# Reading a minibinder's interface with a DNA repair methyltransferase

The target is a gammaproteobacterial methylated-DNA--protein-cysteine methyltransferase, an enzyme that removes alkyl damage from DNA.

Target sequence: MKNQRAFQIISTPLGDMLIQSFNEKLTHCDFIEGKIYRSLHNIKKQKNYCRKTTLLTETQYQLHQYFNGELHQFDLPLAAQGTTFQQKVWQALQTITYGETRSYAEIATKIHAPGAARAVGAANGKNPLAIIVPCHRIIGSNGSLTGYAGGLDRKKALLHLEQSIAG

Starting binder, 85 residues: SKKKKYKKYKKELDKIIKKLRKVVKKLKDKGKANKADILIDMAYDVALYVAEEAAKGNKNMKKLFEQFMEGFQELLEEYEEIIKQ

Structure prediction before any mutation:
């Protein structure tokens, strides 16, 4: 059972996402982009294209509930790989309450690295677990929507969804 | 053997992925690559699974592996073109 890889492609209102696990922990969750998308789209069309797992089934359920506005905090085992600094940033992102935002500088201060706002932004862009680790909830100190790897339209839509429900 | 077939697929895959990672490093030096590492990591993991299934004799997975290799080559060419600009 160790060293098992699994993946699933899910449809969302904002596009298809690929979710991936290794040894029963999530390693990746992100929107499918670019020319490689055609290959990933084609695998989705094959019946039984992946091994069903309890973890990925639960992940799909929680993401579905999130997009329906019914889930505000994910409860999933995560194993995103990254540097110690990246891990600190991603852990701090998970403390941002649904429907709220924080600045890059606020996150830098929270992880005891004041003045590292640009490095926080870089780590935010390297987040391998979009939505679940809420990199869309971090914004520029002037309110600008920068640094979201899934595109500014998706960042706006995720924030709008959360703020509409929370309000 | 299935293990030998898998190693052959993985060797081909790892060659193109190594080239892609080198090019992505150059794109990062130019500030153009925030998403590329994530895309490569995600696609590589799926391609490894597809290679494993192709090695077991699954003809659909063998065809799909070839499509992944073509997609990685196209991505490499796209990234190399961006670097030239």
């Amino acid at each position: 059972m160790k060293n098992q890889r699994a993946f699933q492609i899910i449809s969302t209102p904002l596009g298809d996402m690929l979710i991936q696990s290794f040894n029963e922990k999530l390693t990746h969750c992100d929107f499918i982009e670019g020319k490689i998308y055609r290959s990933l789209h084609n695998i989705k069309k094959q019946k039984n294209y992946c091994r069903k797992t309890t973890l990925l089934t639960e992940t799909q359920y929680q993401l579905h509930q999130y997009f329906n506005g019914e889930l505000h905090q994910f409860d999933l085992p995560l194993a995103a790989q990254g540097t110690t600094f990246q891990q600190k940033v991603w852990q701090a992102l998970q403390t941002i309450t649904y429907g709220e935002t924080r600045s890059y500088a606020e996150i830098a201060t929270k992880i005891h690295a004041p003045g590292a706002a640009r490095a926080v932004g870089a780590a935010n862009g390297k987040n391998p677990l979009a939505i679940i680790v809420p990199c869309h909830r971090i914004i520029g100190s002037n309110g600008s929507l920068t640094g979201y790897a899934g595109g500014l339209d998706r960042k706006k839509a995720l924030l709008h969804l959360e703020q509409s429900i929370a309000g | 053997s299935k293990k030998k077939k898998y190693k052959k697929y993985k060797k081909e895959l790892d060659k193109i992925i190594k080239k892609l990672r080198k090019v992505v490093k150059k794109l990062k030096d130019k500030g153009k690559a925030n998403k590329a590492d994530i895309l490569i990591d995600m696609a590589y993991d799926v391609a490894l699974y597809v290679a494993e299934e192709a090695a077991k004799g699954n003809k659909n997975m063998k065809k799909l592996f070839e499509q992944f290799m073509e997609g990685f080559q196209e991505l490499l060419e796209e990234y190399e073109e961006i670097i030239k600009q």

The target's site combines a strand surface (R5, F7, L18, Q20, H28, D30), a helix running from K35 to I43, and a patch around K126. The three-helix binder met it mainly with helices 2 and 3 and the loop before helix 2.

Every structure and outcome here was computed, and nothing was measured. Each mutant was made from the running best, initially the starting binder, and compared with it. Substitutions always refer to the binder, and target residues are marked as such.

## 1. A43W/D45S/N60G

In helix 2, A43 grazed target I36 and D45 formed a salt bridge with target R5. N60, in helix 3, brushed target Q46. With A43W/D45S/N60G in place, the binder was predicted to fall far short of the running best. No reliable complex emerged. Tryptophan may have been too bulky for an alanine's space, though three simultaneous changes obscured the cause.

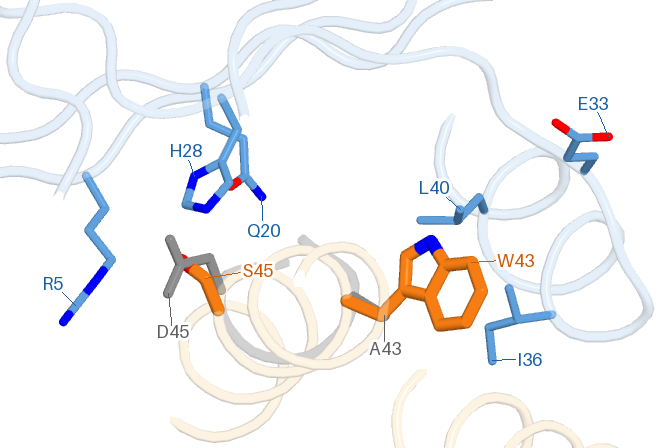
A43W and D45S near target R5, I36 and L40, with old side chains gray, new ones orange and target residues blue. Dashes in these pictures mark polar contacts in a single prediction; the text counts only contacts that most of the models share.

## 2. K35Q/V46I

The binder's loop residue K35 paired with target E33 and hydrogen-bonded to the backbone of target A149, while V46 in helix 2 rested on target F7, L18 and L40. By the model's reckoning, K35Q/V46I was a much weaker binder. It could not be placed with confidence. Losing the charge or crowding a snug hydrophobic patch could each have been responsible.

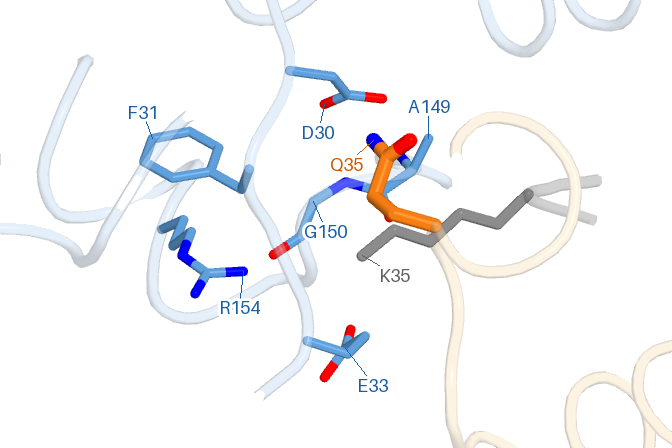
K35Q near target D30, E33 and A149.

## 3. K28R/V46Q/E74Q

K28 in helix 1 lay near the like-charged target K126, V46 covered the hydrophobic patch, and E74 in helix 3 paired with target R38. The computed verdict was a severely impaired binder. Its position on the target was uncertain. Plausibly, a polar amide suited the patch poorly, although a salt bridge was also removed.

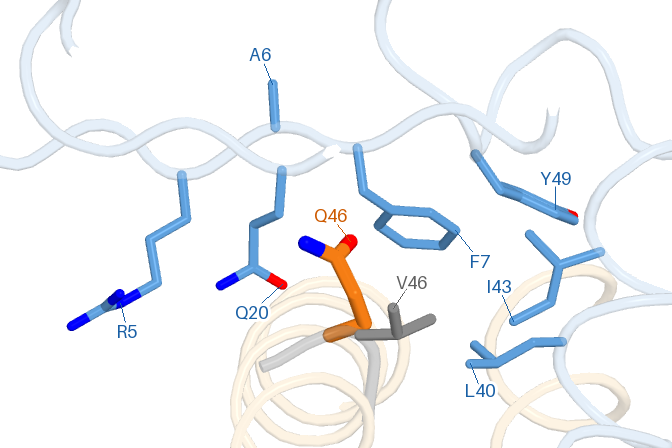
V46Q near target F7, Q20 and L40.

## 4. I38A/D41E

In helix 2, I38 leaned against target K126, and D41 only skimmed target H28. Swapping in I38A/D41E gave a far weaker predicted binder. No dependable arrangement was found. Lysine's long hydrocarbon stem is a useful packing surface that alanine may have failed to reach, but D41E could also have contributed.

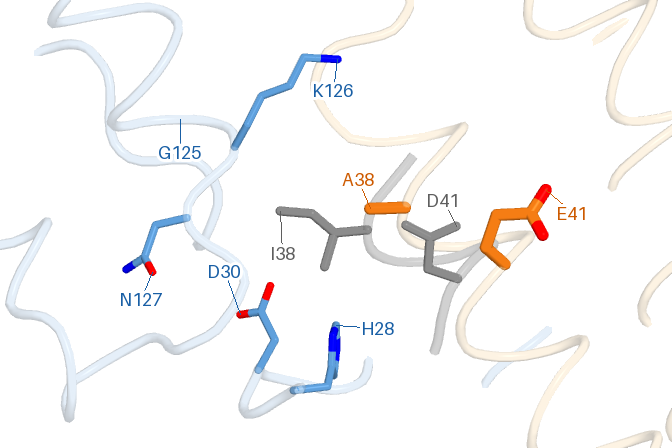
I38A and D41E near target H28, D30 and K126.

## 5. M42H/N60K/G71S

M42 in helix 2 spread across target L18, Q20, H28 and D30. In helix 3, N60 and G71 lightly touched target Q46 and I36, respectively. Once M42H/N60K/G71S was made, the modelled grip was much looser. The complex was too uncertain to interpret, but a rigid, polar ring may have been a poor replacement for flexible methionine.

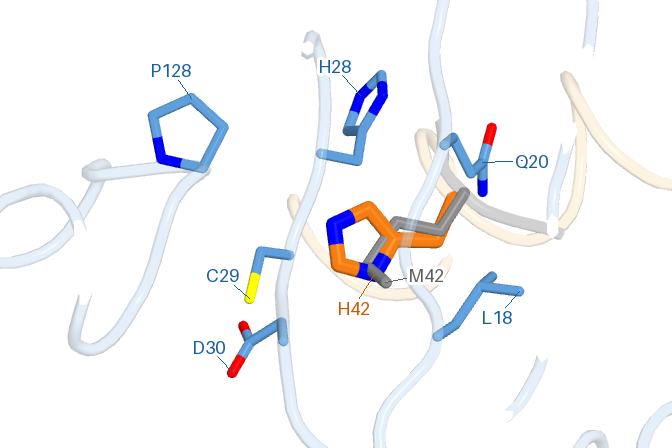
M42H near target L18, Q20, H28 and D30.

## 6. K35R/L75Q

The binder's K35 contacted target E33 and A149 but sat near the positive target R154. L75 in helix 3 had no consistent partner. When K35R/L75Q was introduced, the predicted complex was tighter, and this mutant became the running best.

R35 formed a salt bridge with target D30 and hydrogen bonds to the backbone of target G125 and N127. Q75 bonded to the backbone of target K35 and lay against target I36. Arginine can donate hydrogen bonds in several directions, and glutamine supplied a polar anchor, so either could explain the gain.

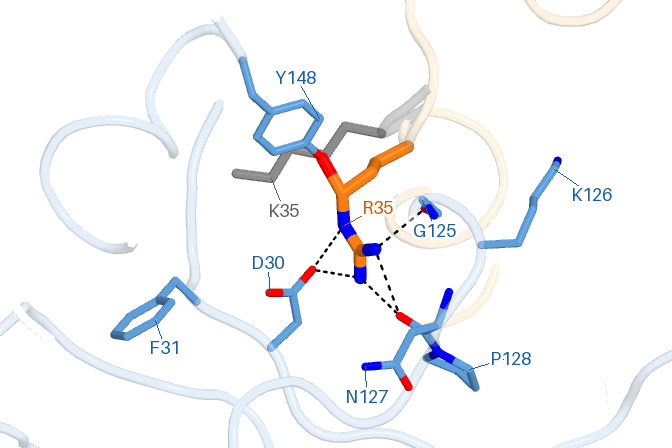
K35R near target D30, G125 and N127.

## 7. Y49I/E74Q/Q75A

The binder's Y49, in helix 2, lay on target F7 and C50. E74 paired with target R38, and Q75 held the backbone of target K35. With Y49I/E74Q/Q75A in place, the binder appeared to underperform the running best in the model.

I49 still reached target F7, but Q74 scarcely met target R38 and A75 kept only packing contacts. Binder E78 took over the salt bridge, evidently without making up for the changes. The lost aromatic ring or hydrogen bond may have mattered.

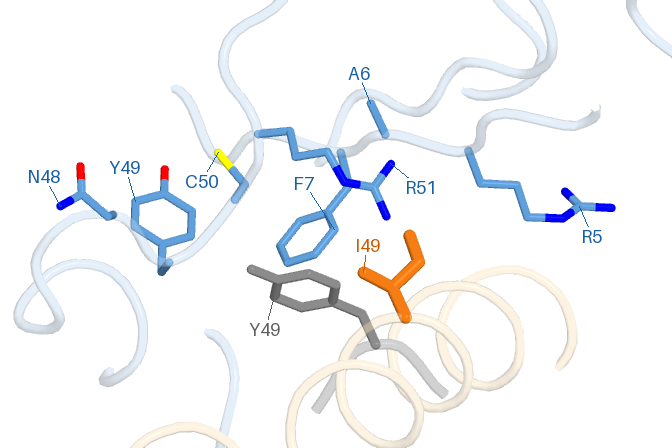
Y49I near target R5, A6, F7 and C50.

## 8. R35S/M42I/E52Y

R35 linked target D30 to the backbone around target N127, M42 lay across the target's strands, and E52 in helix 2 had no regular contact. The model judged R35S/M42I/E52Y a far weaker binder.

The binder shifted. S35 hydrogen-bonded to target D30, I42 moved onto target F7, L18 and L40, and Y52 found no partner. Binder D37 and I38 both lost target K126, suggesting that the shorter side chains could not maintain the original alignment.

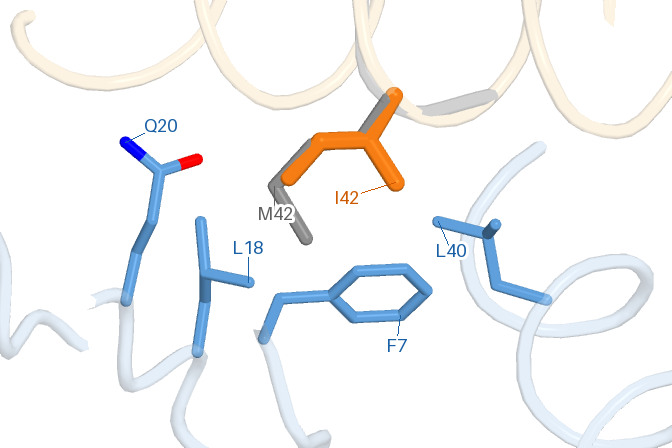
M42I near target F7, L18, Q20 and L40, with the old binder overlaid on the new placement.

## 9. R35K/G71S

R35 held target D30 and the nearby backbone, while G71 grazed target K35, I36 and R38. The predicted verdict was a roughly equivalent binder, and the running best was retained.

Binder K35 kept the salt bridge to target D30 without arginine's backbone bonds, and S71 settled against target I36. Positive charge may therefore have mattered more than arginine itself, unless the serine offset a loss.

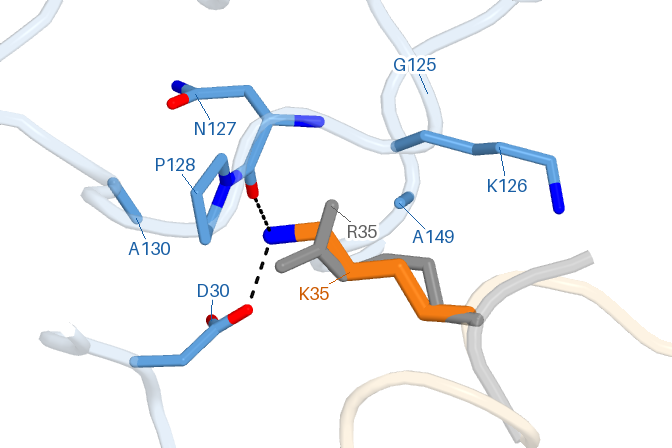
R35K near target D30, N127 and A149.

## 10. R35M/Q67Y

R35 again supplied the salt bridge to target D30, and Q67 in helix 3 just reached target S39. Swapping in R35M/Q67Y left a binder expected to be weaker.

M35 lay against target A149 and G150, and Y67 against target S39, while binder D45 lost its bridge to target R5. The new packing probably could not repay the lost charge pairs.

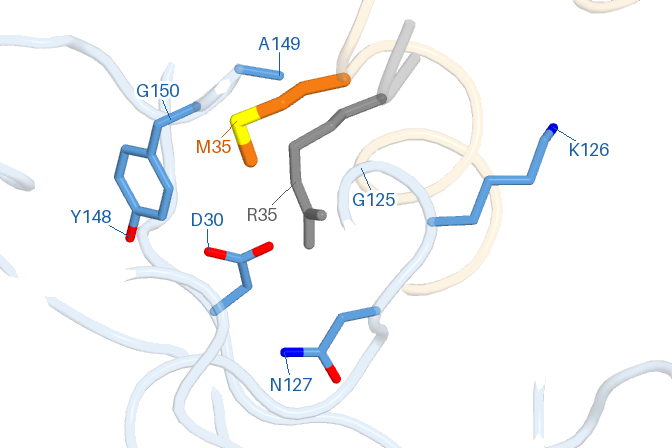
R35M near target D30, A149 and G150.

## 11. L64R/F68Y

Both residues faced the target's helix from helix 3, with L64 on target I43 and F68 on target S39 and L40. Once L64R/F68Y was made, the predicted hold was far looser. No trustworthy complex resulted. Adding a charge and a hydroxyl to a largely hydrophobic contact may have buried polar groups without partners.

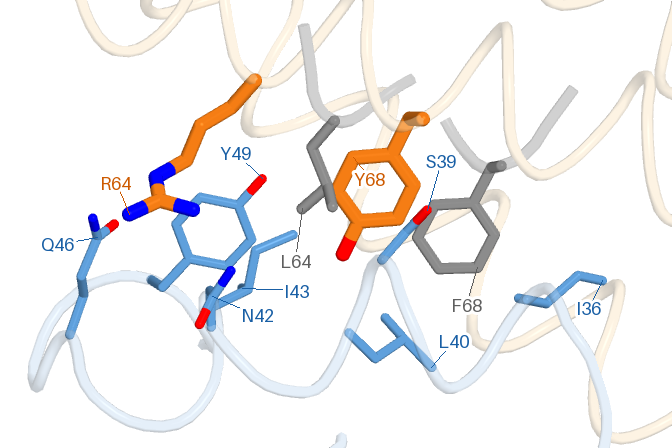
F68Y and L64R near target S39, L40 and I43.

## 12. I16L/D45N/N58D

D45 lay against target R5 and formed a salt bridge with it. Neither I16 in helix 1 nor the loop residue N58 consistently touched the target. When I16L/D45N/N58D was introduced, the modelled complex was tighter, and all three were carried forward.

N45 stayed against target R5 and hydrogen-bonded to target Q20, so the salt bridge seemed dispensable. Binder I38 gained target D30, and binder L39 traded target Y37 for I32 and I36. L16 and D58 made no steady contacts, but indirect contributions remained possible.

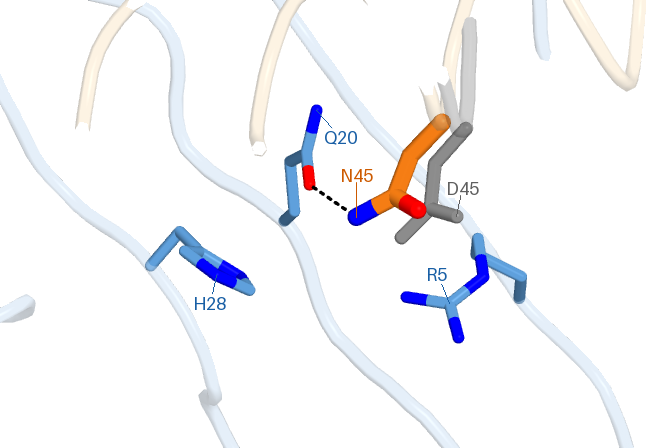
D45N near target R5, Q20 and H28.

## 13. R35W/F68S/Q75S

R35 engaged target D30, N127 and A149, F68 covered target S39 and L40, and Q75 held target K35. With R35W/F68S/Q75S in place, the computed binding fell far below the running best's. The binder had no convincing placement. Three anchors had changed together, so the loss could not be assigned to one.

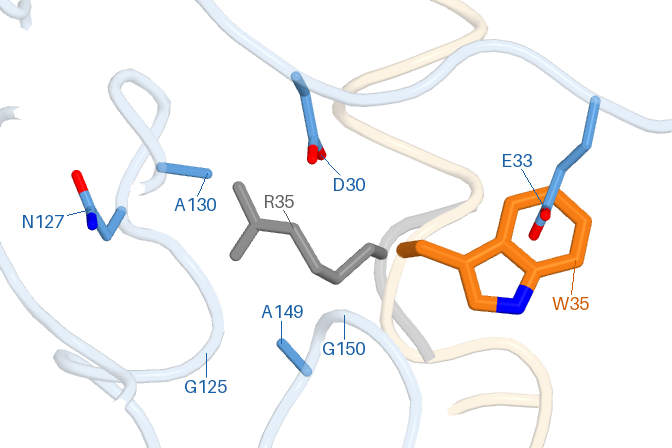
R35W near target D30, N127 and A149, with the mutant overlaid on the earlier design's placement.

## 14. Q75N/E78K

Q75 and E78, both in helix 3, rested against target K35, with Q75 also bonding to its backbone. By the model's estimate, Q75N/E78K bound much more weakly.

The shorter N75 bonded to the backbone of target I36 instead, and K78 made no lasting contact. A new lysine near target K35 and R38 may have been repelled, although the modest contact changes did not fully explain so large a drop.

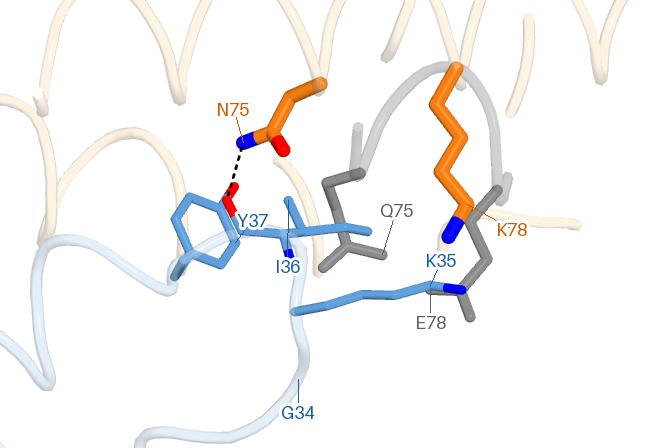
Q75N and E78K near target K35 and I36.

## 15. A43S/F68P/E78K

A43 sat against target L40, F68 against target S39 and L40, and E78 against target K35. The modelled verdict was a greatly impaired binder. No credible complex formed. Proline removes the aromatic ring and tends to break helices, making it a likely culprit, though E78K had also featured in the previous large drop.

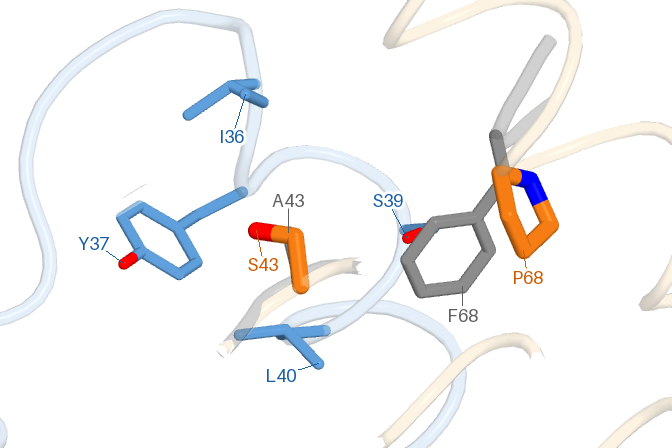
F68P and A43S near target I36, S39 and L40.

## 16. N45L/G71D

N45 touched target R5 and hydrogen-bonded to target Q20, while G71 made only glancing contact with target K35 and I36. Swapping in N45L/G71D produced a stronger predicted binder, which became the running best.

L45 nestled against target R5 and Q20. D71 formed a salt bridge with target R38, hydrogen-bonded to both the side chain and backbone of target S39, and pressed against target K35 and I36. A carboxylate suits the first turn of a positively charged helix, and leucine suits the stems of long polar residues. Both may have helped.

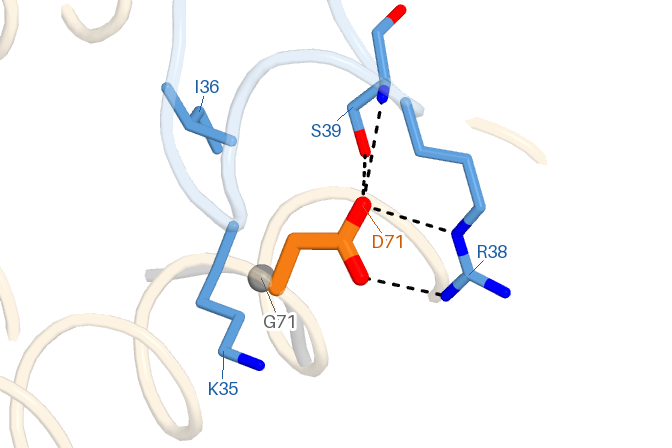
G71D near target K35, I36, R38 and S39.

## 17. V50Y/F68A

V50 in helix 2 brushed target I43, while F68 covered target I36, S39 and L40. Once V50Y/F68A was made, the binder was expected to grip more loosely than the running best.

Y50 reached target F7, but A68 lost steady contact and the binder moved, pulling its I38 off target D30 and P128. The added ring apparently did not replace the missing one, and may itself have driven the shift.

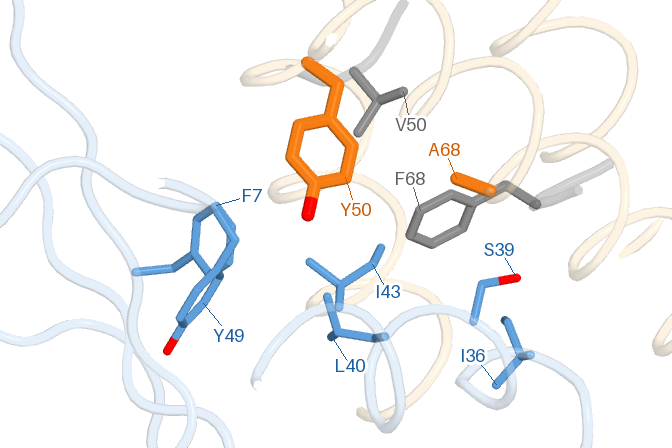
F68A and V50Y near target F7, I36, S39 and L40.

## 18. Y49T/M61L/Q67S

Binder Y49 lay on target F7 and Y49 and bonded to the backbone of target N48. In helix 3, M61 touched target Q46, and Q67 engaged target R38, S39 and N42. When Y49T/M61L/Q67S was introduced, the computed complex was weaker.

T49 kept only target F7, L61 moved to target Y49, and S67 hardly reached target S39. The binder shifted, probably because shorter side chains could no longer span these gaps.

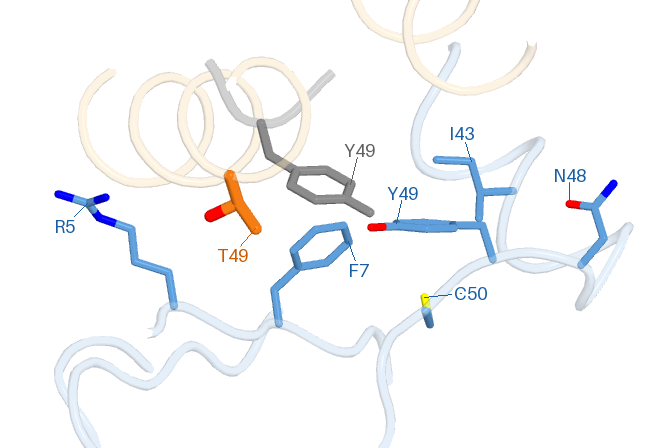
Y49T near target F7, N48 and Y49.

## The best design

Mutant 16 was the overall best, carrying I16L/K35R/D45L/N58D/G71D/L75Q relative to the start. It was predicted to bind far better than the starting design, with a confidently modelled interface.

Final sequence: SKKKKYKKYKKELDKLIKKLRKVVKKLKDKGKANRADILIDMAYLVALYVAEEAAKGDKNMKKLFEQFMEDFQEQLEEYEEIIKQ

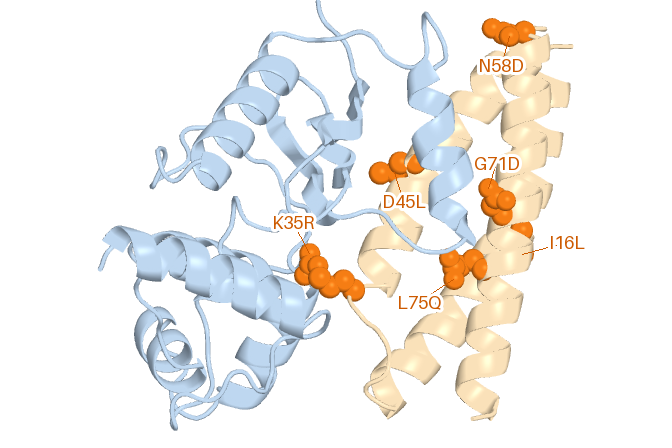
The final complex, with the target pale blue, the binder pale orange and side chains that differ from the start as orange spheres.

## What this target wants

Every mutant combined substitutions, so these preferences are inferences. The predictions favored a hydrophobic center: binder M42 and V46 on the target's strands, small A43 with L64 and F68 on its helix, and aromatic Y49 on target F7. Binder I38 and D37 held target K126 by packing and charge, while leucine served at binder position 45 without a salt bridge.

Around that center, they favored arginine or lysine at binder position 35, facing target D30. Opposite target K35, R38 and S39, they favored acidic and hydrogen-bonding side chains, notably binder D71, Q67 and Q75, with E70, E74 and E78 alongside.

The predictions argued against removing the charge at binder position 35, placing lysine at 78, shortening 38, 49 or 75, and replacing F68. They also disfavored extra bulk or polarity in the hydrophobic center.